# Designing a minibinder for an HPt domain-containing protein

How does a small helical protein cover an oily patch surrounded by negative charge? That is the problem posed by this site on an HPt domain-containing protein from Pseudomonadota, where hydrophobic side chains lie among glutamates. All structures and outcomes here are computed, and none comes from an experiment.

Target sequence: MIDWKRVEELRTEIGSDGFAEVADMFLEEAEVAVLALTNATRADEVEAQLHSLKGSALNLGLTDLAGICQAGERLAAAGSSIDPTGIATIYQASRARLLAGIATGSAA

Starting binder: MSKEELAKLAFSLLEESVRQFKNGEISLEEGEKKVGFELEVIQLTAKKNPKLKKLKEEAEELKREFERLKRENS

Structure prediction before any mutation:
Amino acid sequence: MIDWKRVEELRTEIGSDGFAEVADMFLEEAEVAVLALTNATRADEVEAQLHSLKGSALNLGLTDLAGICQAGERLAAAGSSIDPTGIATIYQASRARLLAGIATGSAA
Amino acid sequence: MSKEELAKLAFSLLEESVRQFKNGEISLEEGEKKVGFELEVIQLTAKKNPKLKKLKEEAEELKREFERLKRENS
């Protein structure tokens, strides 16, 4: 699920060109975090990557991704294992929905 | 818009968001959302461009001012 009200707030605040650049930056940061998460084995590394990924998701209104990251962050802090594949799947779905929703501005 | 131009825009918006919160023009919830986003944009642009280091440091000072204002207004 995407918080389209949040997306529109950002687009109004920084303009369509500014939003496109911001979306690219936060998606790039999120993708780096997802890759690092799939390779991480230490709980502190997992927690740090989930925290970063949650922040990027919240900024872009990716509520499903933010929610699973928050749950995973709690698990990592408790020393429990997390499912990086499930998080990566939600990231890719969220990215696809966001880009589809801004398609008129996405190529810019 | 270049990343440098985006960082400067985000900084101007950060200054405005802190001013709006100080003056009671936006709520705490709205202020936290705006300030957090604007600071993070600046931090990410500066991560890849050392020329923006001073702008990032100034933005972080504005965040500290926002935190002080939260205590004064709560």

The binder starts with L6 and L9 of helix 1, and F37, V41 and L44 of helix 2, against the target's patch of L10, I14, V22, M25 and F26. Each candidate is made from the template, the best design so far, and compared with it. Substitutions always refer to the binder.

1. Is the F37->M/E38->R/E40->R candidate predicted to bind the target more strongly? No, it is predicted to bind far more weakly. In the template, F37 touches target L10, I14, V22, F26 and N59, and E40 hydrogen-bonds to that asparagine. Losing these contacts may outweigh any relief of repulsion between binder E38 and target E13, but the candidate has no reliable placement to inspect.

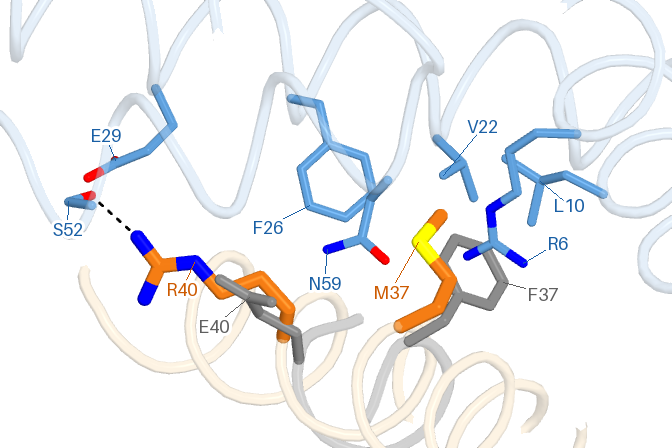
F37->M/E40->R near target L10, F26 and N59, with old side chains gray, new ones orange and target residues blue. Each close-up shows one of several predicted models, with close polar atoms joined by dashes; only those that persist from model to model count as bonds in the text.

2. Is G36->S/K48->R/E72->A something I'd regret ordering? No, it improves predicted binding and becomes the template. On helix 2, K48 pairs only with target E28, whereas R48 also reaches target E29 and rests against M25. Arginine's broad charged group plausibly suits these adjacent acids, although its effect is not isolated. Binder positions 36 and 72 make no lasting contact before or after. Elsewhere, binder V41 gains contact with target V22, and binder K33 loses its salt bridge to target E9.

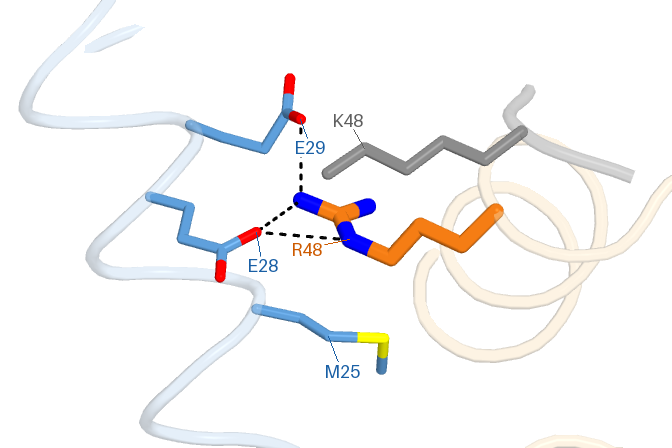
K48->R beside target M25, E28 and E29.

3. Any predicted binding benefit from L6->E/L44->F/R48->E? No benefit, no harm, and the template stays. The replaced residues face target E21, V22, M25 and their neighbours, but the candidate sits differently: E6 and E48 pair with target R74, and F44 lies against target L75 and A78. The tie therefore says little about how these side chains suit the original site.

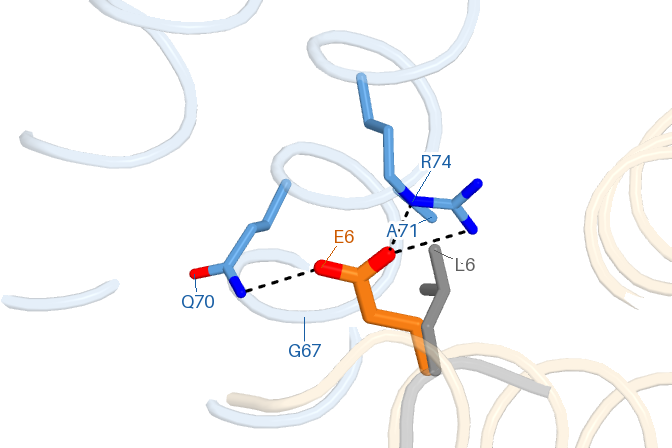
L6->E near target Q70, A71 and R74, with the binders overlaid.

4. After K3->E/E40->K/L44->F, is the binder expected to bind more or less avidly? Far less avidly, it seems. Binder position 3 loses its salt bridge to target E21, which a glutamate would tend to repel. The binder shifts, with K40 pairing with target E29 as R48 lets go of it. Position 44 moves from target M25, F26 and E29 to G18 and E21, and binder F37 loses touch with target N59.

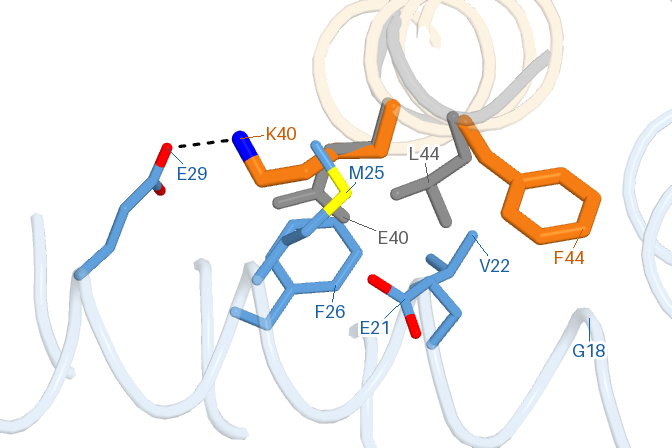
E40->K/L44->F near target E21, F26 and E29, with the binders overlaid.

5. Is modelled binding worse or better with F37->Y/L44->I/K47->I? Much worse. Tyrosine adds a hydroxyl to a ring in largely oily surroundings, isoleucine branches differently from the leucine over target M25 and F26, and binder K47's salt bridge to target E29 becomes impossible. Any of these could matter, and no dependable complex emerges to distinguish them.

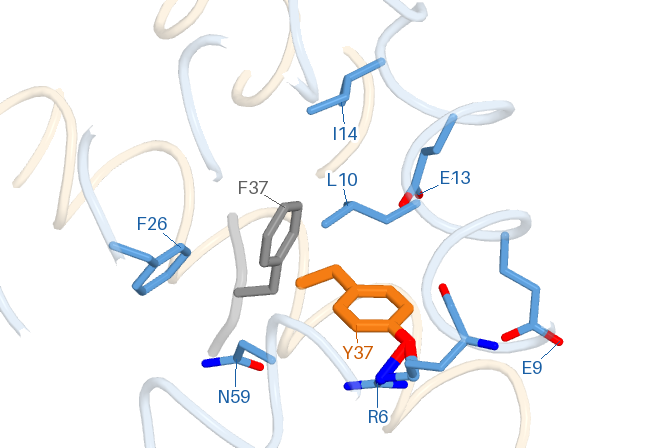
F37->Y among target L10, I14, F26 and N59.

6. Would you call F37->Y/L44->F/R48->A a gain or a loss for predicted binding? Seemingly a large loss. Two central side chains on helix 2 grow, while alanine cannot replace R48's salt bridges to target E28 and E29. Crowding and lost attraction are reasonable guesses, since the binder's position is unresolved.

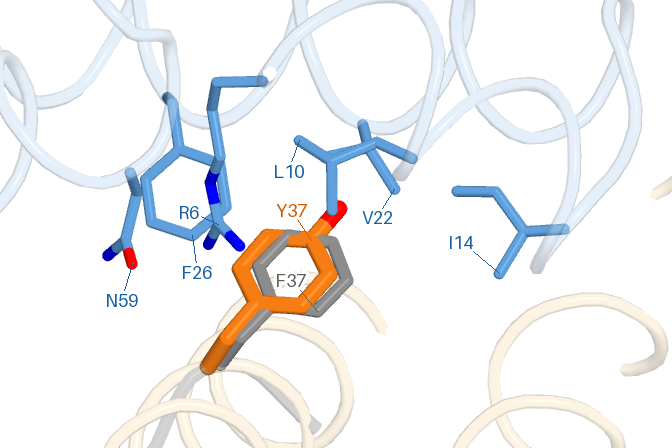
F37->Y overlaid on the template near target L10, V22 and F26.

7. Is the M1->P/K3->L/V41->T candidate predicted to bind more strongly? No, it appears to bind far more weakly. In the template, M1 touches target G18, K3 pairs with target E21, and V41 meets target V22. The candidate gives up that charge pair and brings a hydroxyl to the oily patch, but without a trustworthy structure the cause remains open.

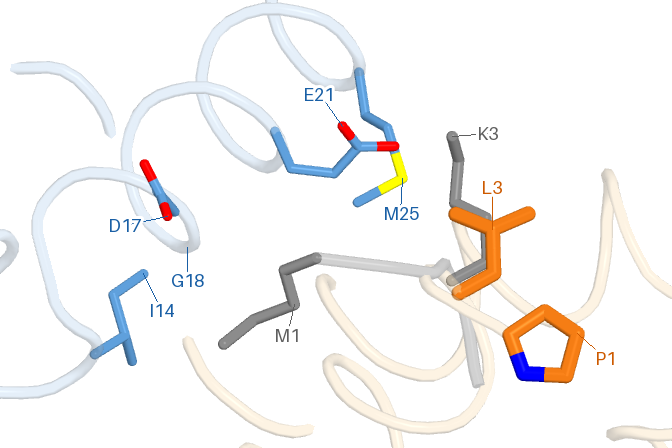
M1->P/K3->L overlaid on the template near target D17, G18 and E21.

8. Would I regret ordering M1->F/K3->Y/L44->F? Probably; predicted binding gets much worse. Aromatic rings replace the binder's flexible side chains near target G18 and E21, and its leucine over target M25 and F26. They may be hard to accommodate, and tyrosine cannot keep the salt bridge to target E21. No convincing arrangement is found.

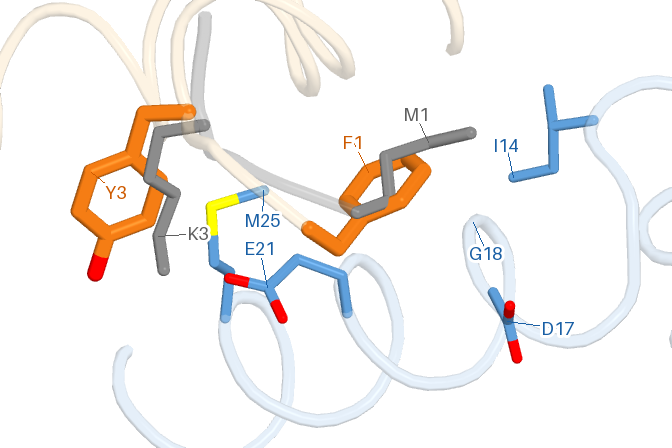
M1->F/K3->Y overlaid on the template near target G18, E21 and M25.

9. Any binding benefit from L9->F/K34->E/L44->R? None; it is a serious predicted liability. Binder K34 pairs with target E13, so reversing its charge probably brings repulsion. The leucines that cover target I14, M25 and F26 also give way to a ring and a charged chain, whose contacts cannot be assigned reliably.

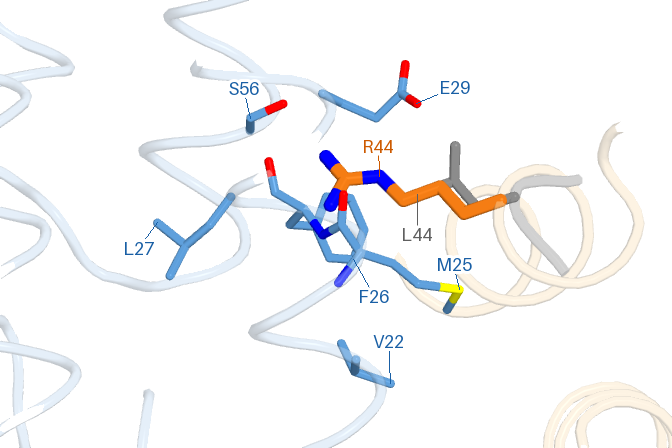
L44->R overlaid on the template near target M25, F26 and E29.

10. After L6->R/L9->Y/R48->W, does the modelled binder hold on more or less avidly? Much less avidly. Helix 1 loses the leucines lying against target V22 and I14, and tryptophan cannot form R48's salt bridges to target E28 and E29. Both oily fit and charge pairing may suffer, and the candidate finds no clear seat.

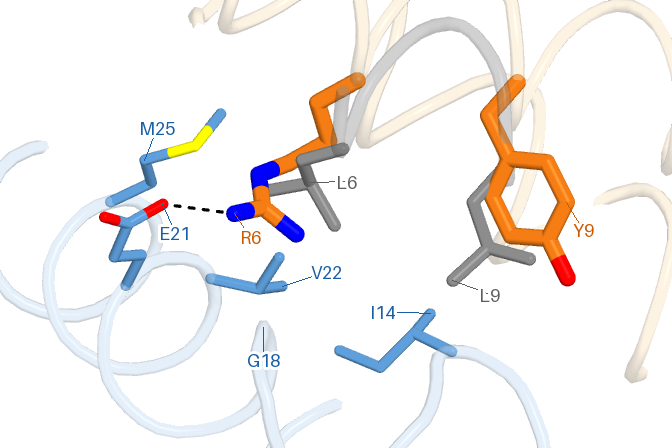
L6->R/L9->Y beside target I14, E21 and V22.

11. Is predicted binding worse or better with L6->A/F37->I/L44->F? Far worse. All three positions stay hydrophobic, but alanine has less reach toward target V22, isoleucine lacks the ring that meets target L10 and F26, and position 44 grows. The new geometry is uncertain, yet the result suggests that shape matters as well as oiliness.

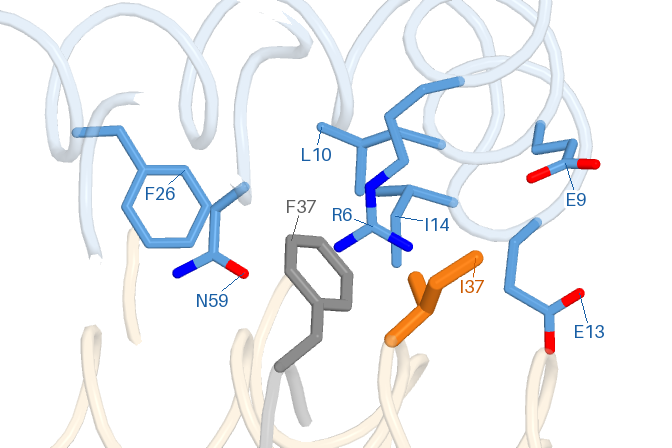
F37->I among target L10, I14 and F26.

12. Is L9->F/K34->R/V41->I a gain or a loss for computed binding? Seemingly a heavy loss. F9 keeps the binder's contact with target I14, and I41 touches target F26 as well as V22. R34, however, only grazes target R6, where lysine forms a salt bridge with target E13. That missing pair may contribute, as may the extra bulk.

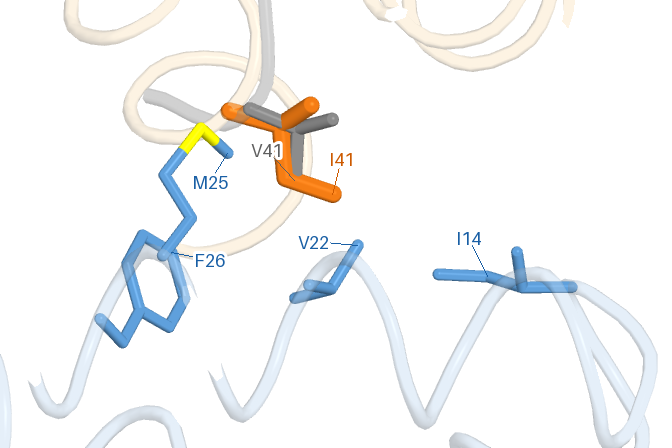
V41->I beside target V22, M25 and F26.

13. Is the Q20->A/E40->Q/V41->T candidate predicted to bind more strongly? Yes, it appears to, and it becomes the template. Q40 keeps glutamate's contact with target F26 and hydrogen bond to N59, and adds a hydrogen bond to target S56. An amide can donate as well as accept, and its neutrality may suit this acidic surface. T41 lightly brushes target V22, M25 and F26, while binder position 20 stays out of contact. V41->T also appears in candidate 7, so its company evidently matters.

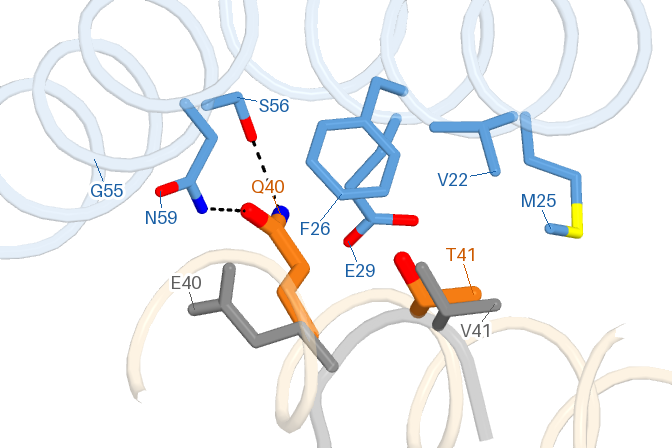
E40->Q/V41->T near target V22, F26, S56 and N59.

14. Is K33->P/F37->T/R48->L an order I'd regret? Probably; modelled binding falls sharply. P33 preserves the backbone hydrogen bond to target R6. The small T37 hydrogen-bonds to that arginine and still touches target L10 and F26, but loses the ring's contacts with I14, V22 and N59. L48 holds neither target M25 nor E28. These losses likely outweigh a new contact between binder L13 and target E13.

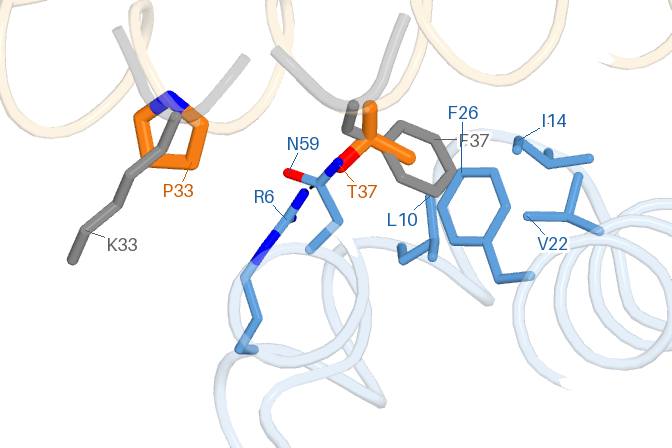
K33->P/F37->T near target R6, L10 and F26.

15. Any binding benefit from M1->P/S2->T/K3->L? Yes, a predicted benefit, and this becomes the template. Where M1 only skims the target, P1 rests against target D17 and G18, perhaps helped by its rigid ring. Binder position 2 remains without a stable contact, and L3 trades the salt bridge to target E21 for a glancing touch. Two of these substitutions also occur in candidate 7, on a different template, and the contacts do not explain the reversal.

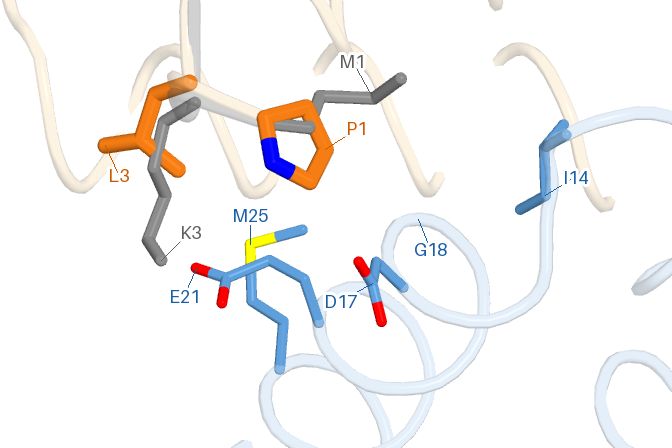
M1->P/K3->L beside target D17, G18 and E21.

16. After K8->R/E38->R/T45->I, is binding expected to be more or less avid? Far less avid, it seems. R38 turns a like-charge encounter with target E13 into a salt bridge, I45 keeps threonine's contact with target M25, and position 8 stays clear. Binder L13 and T41 even gain contacts. However, binder P1 leaves target D17, and binder L6 leaves target E21 and V22, so loosening at this end may cancel more than is gained.

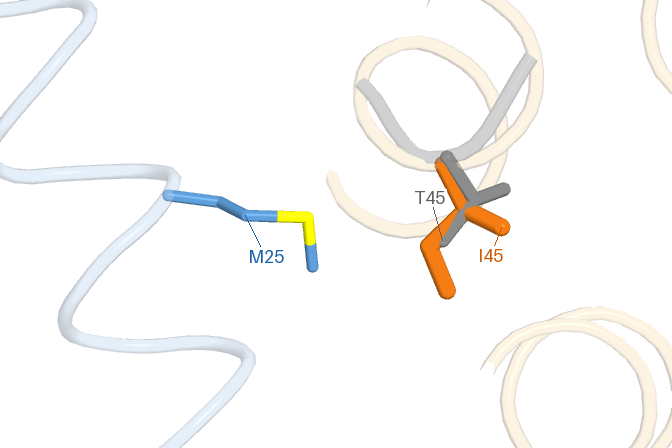
T45->I beside target M25.

17. Is computed binding worse or better with L6->V/F37->D/K47->R? Much worse. Aspartate puts a short, charged group where the binder's ring covers target L10, I14, V22 and F26, which is probably costly. Valine also shortens the reach toward target V22, and arginine alters the partner of target E29. With no credible complex, their shares are unknown.

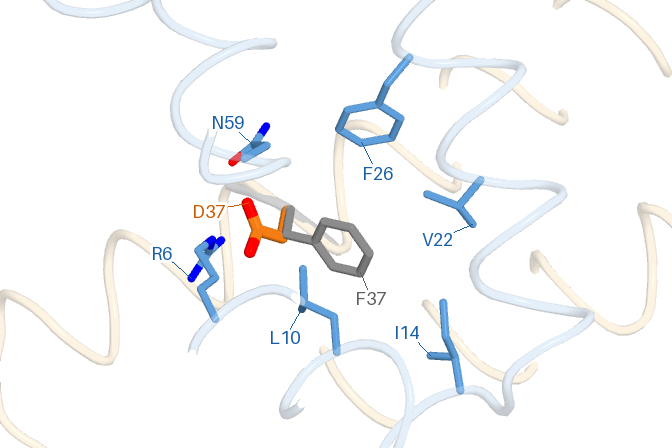
F37->D overlaid on the template near target L10, I14 and F26.

18. Would you judge L9->Y/S36->T/L44->F a gain or a loss for predicted binding? Seemingly a large loss. In this template S36 hydrogen-bonds to target N59, and threonine's extra methyl could disturb that. The two rings may also fit poorly where leucines meet target I14, M25 and F26, though the candidate cannot be placed with confidence.

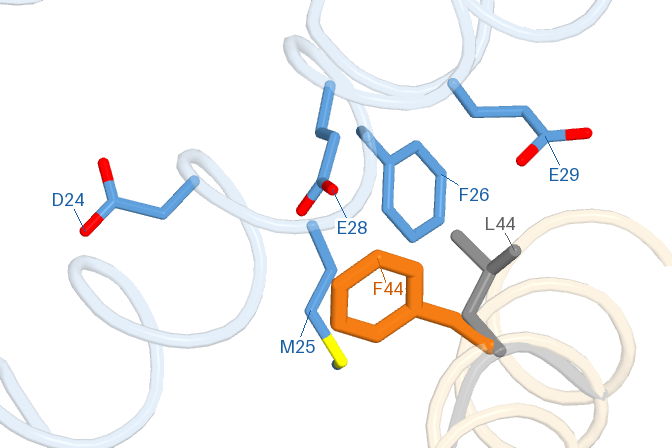
L44->F overlaid on the template near target M25, F26 and E29.

19. Is the L9->K/F37->P/K47->R candidate predicted to bind more strongly? No, it appears to bind far more weakly. Lysine brings charge to the oily contact with target I14, while proline removes the central ring and may distort helix 2. Arginine could in principle still pair with target E29, but no settled structure shows whether it does.

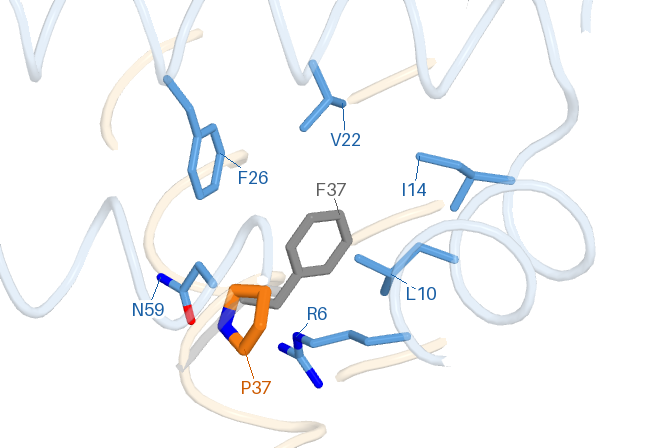
F37->P overlaid on the template near target I14, V22 and F26.

The best design overall is candidate 15, predicted to bind far better than the start. It carries G36->S/K48->R/E72->A, Q20->A/E40->Q/V41->T and M1->P/S2->T/K3->L, and its interface is modelled with confidence.

Final binder: PTLEELAKLAFSLLEESVRAFKNGEISLEEGEKKVSFELQTIQLTAKRNPKLKKLKEEAEELKREFERLKRANS

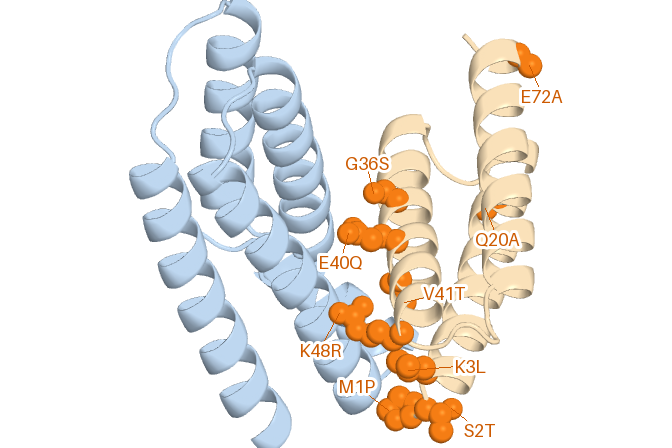
The final complex, with the target pale blue, the binder pale orange and side chains that differ from the start as orange spheres.

What does this target want from a binder? The predictions favor a closely fitted hydrophobic centre: phenylalanine at binder position 37 against target L10, I14, V22 and F26, leucine at 44 over target M25 and F26, and leucines at 6 and 9 against target V22 and I14. Around it they favor neutral hydrogen-bonding groups, with binder S36 and Q40 meeting target N59, and the glutamine also reaching target S56. At the rim, positively charged binder K34, K47 and R48 pair with target E13, E29 and E28 respectively, while binder P1 rests on target D17 and G18.

The predictions argue against replacing binder F37, putting rings or charges in place of the interface leucines, or stripping positive charge from the contacts on helix 2. They also caution against accepting a new salt bridge at the expense of existing packing. Because the substitutions come in groups, these preferences are inferred from combinations, and none is established for a single residue alone.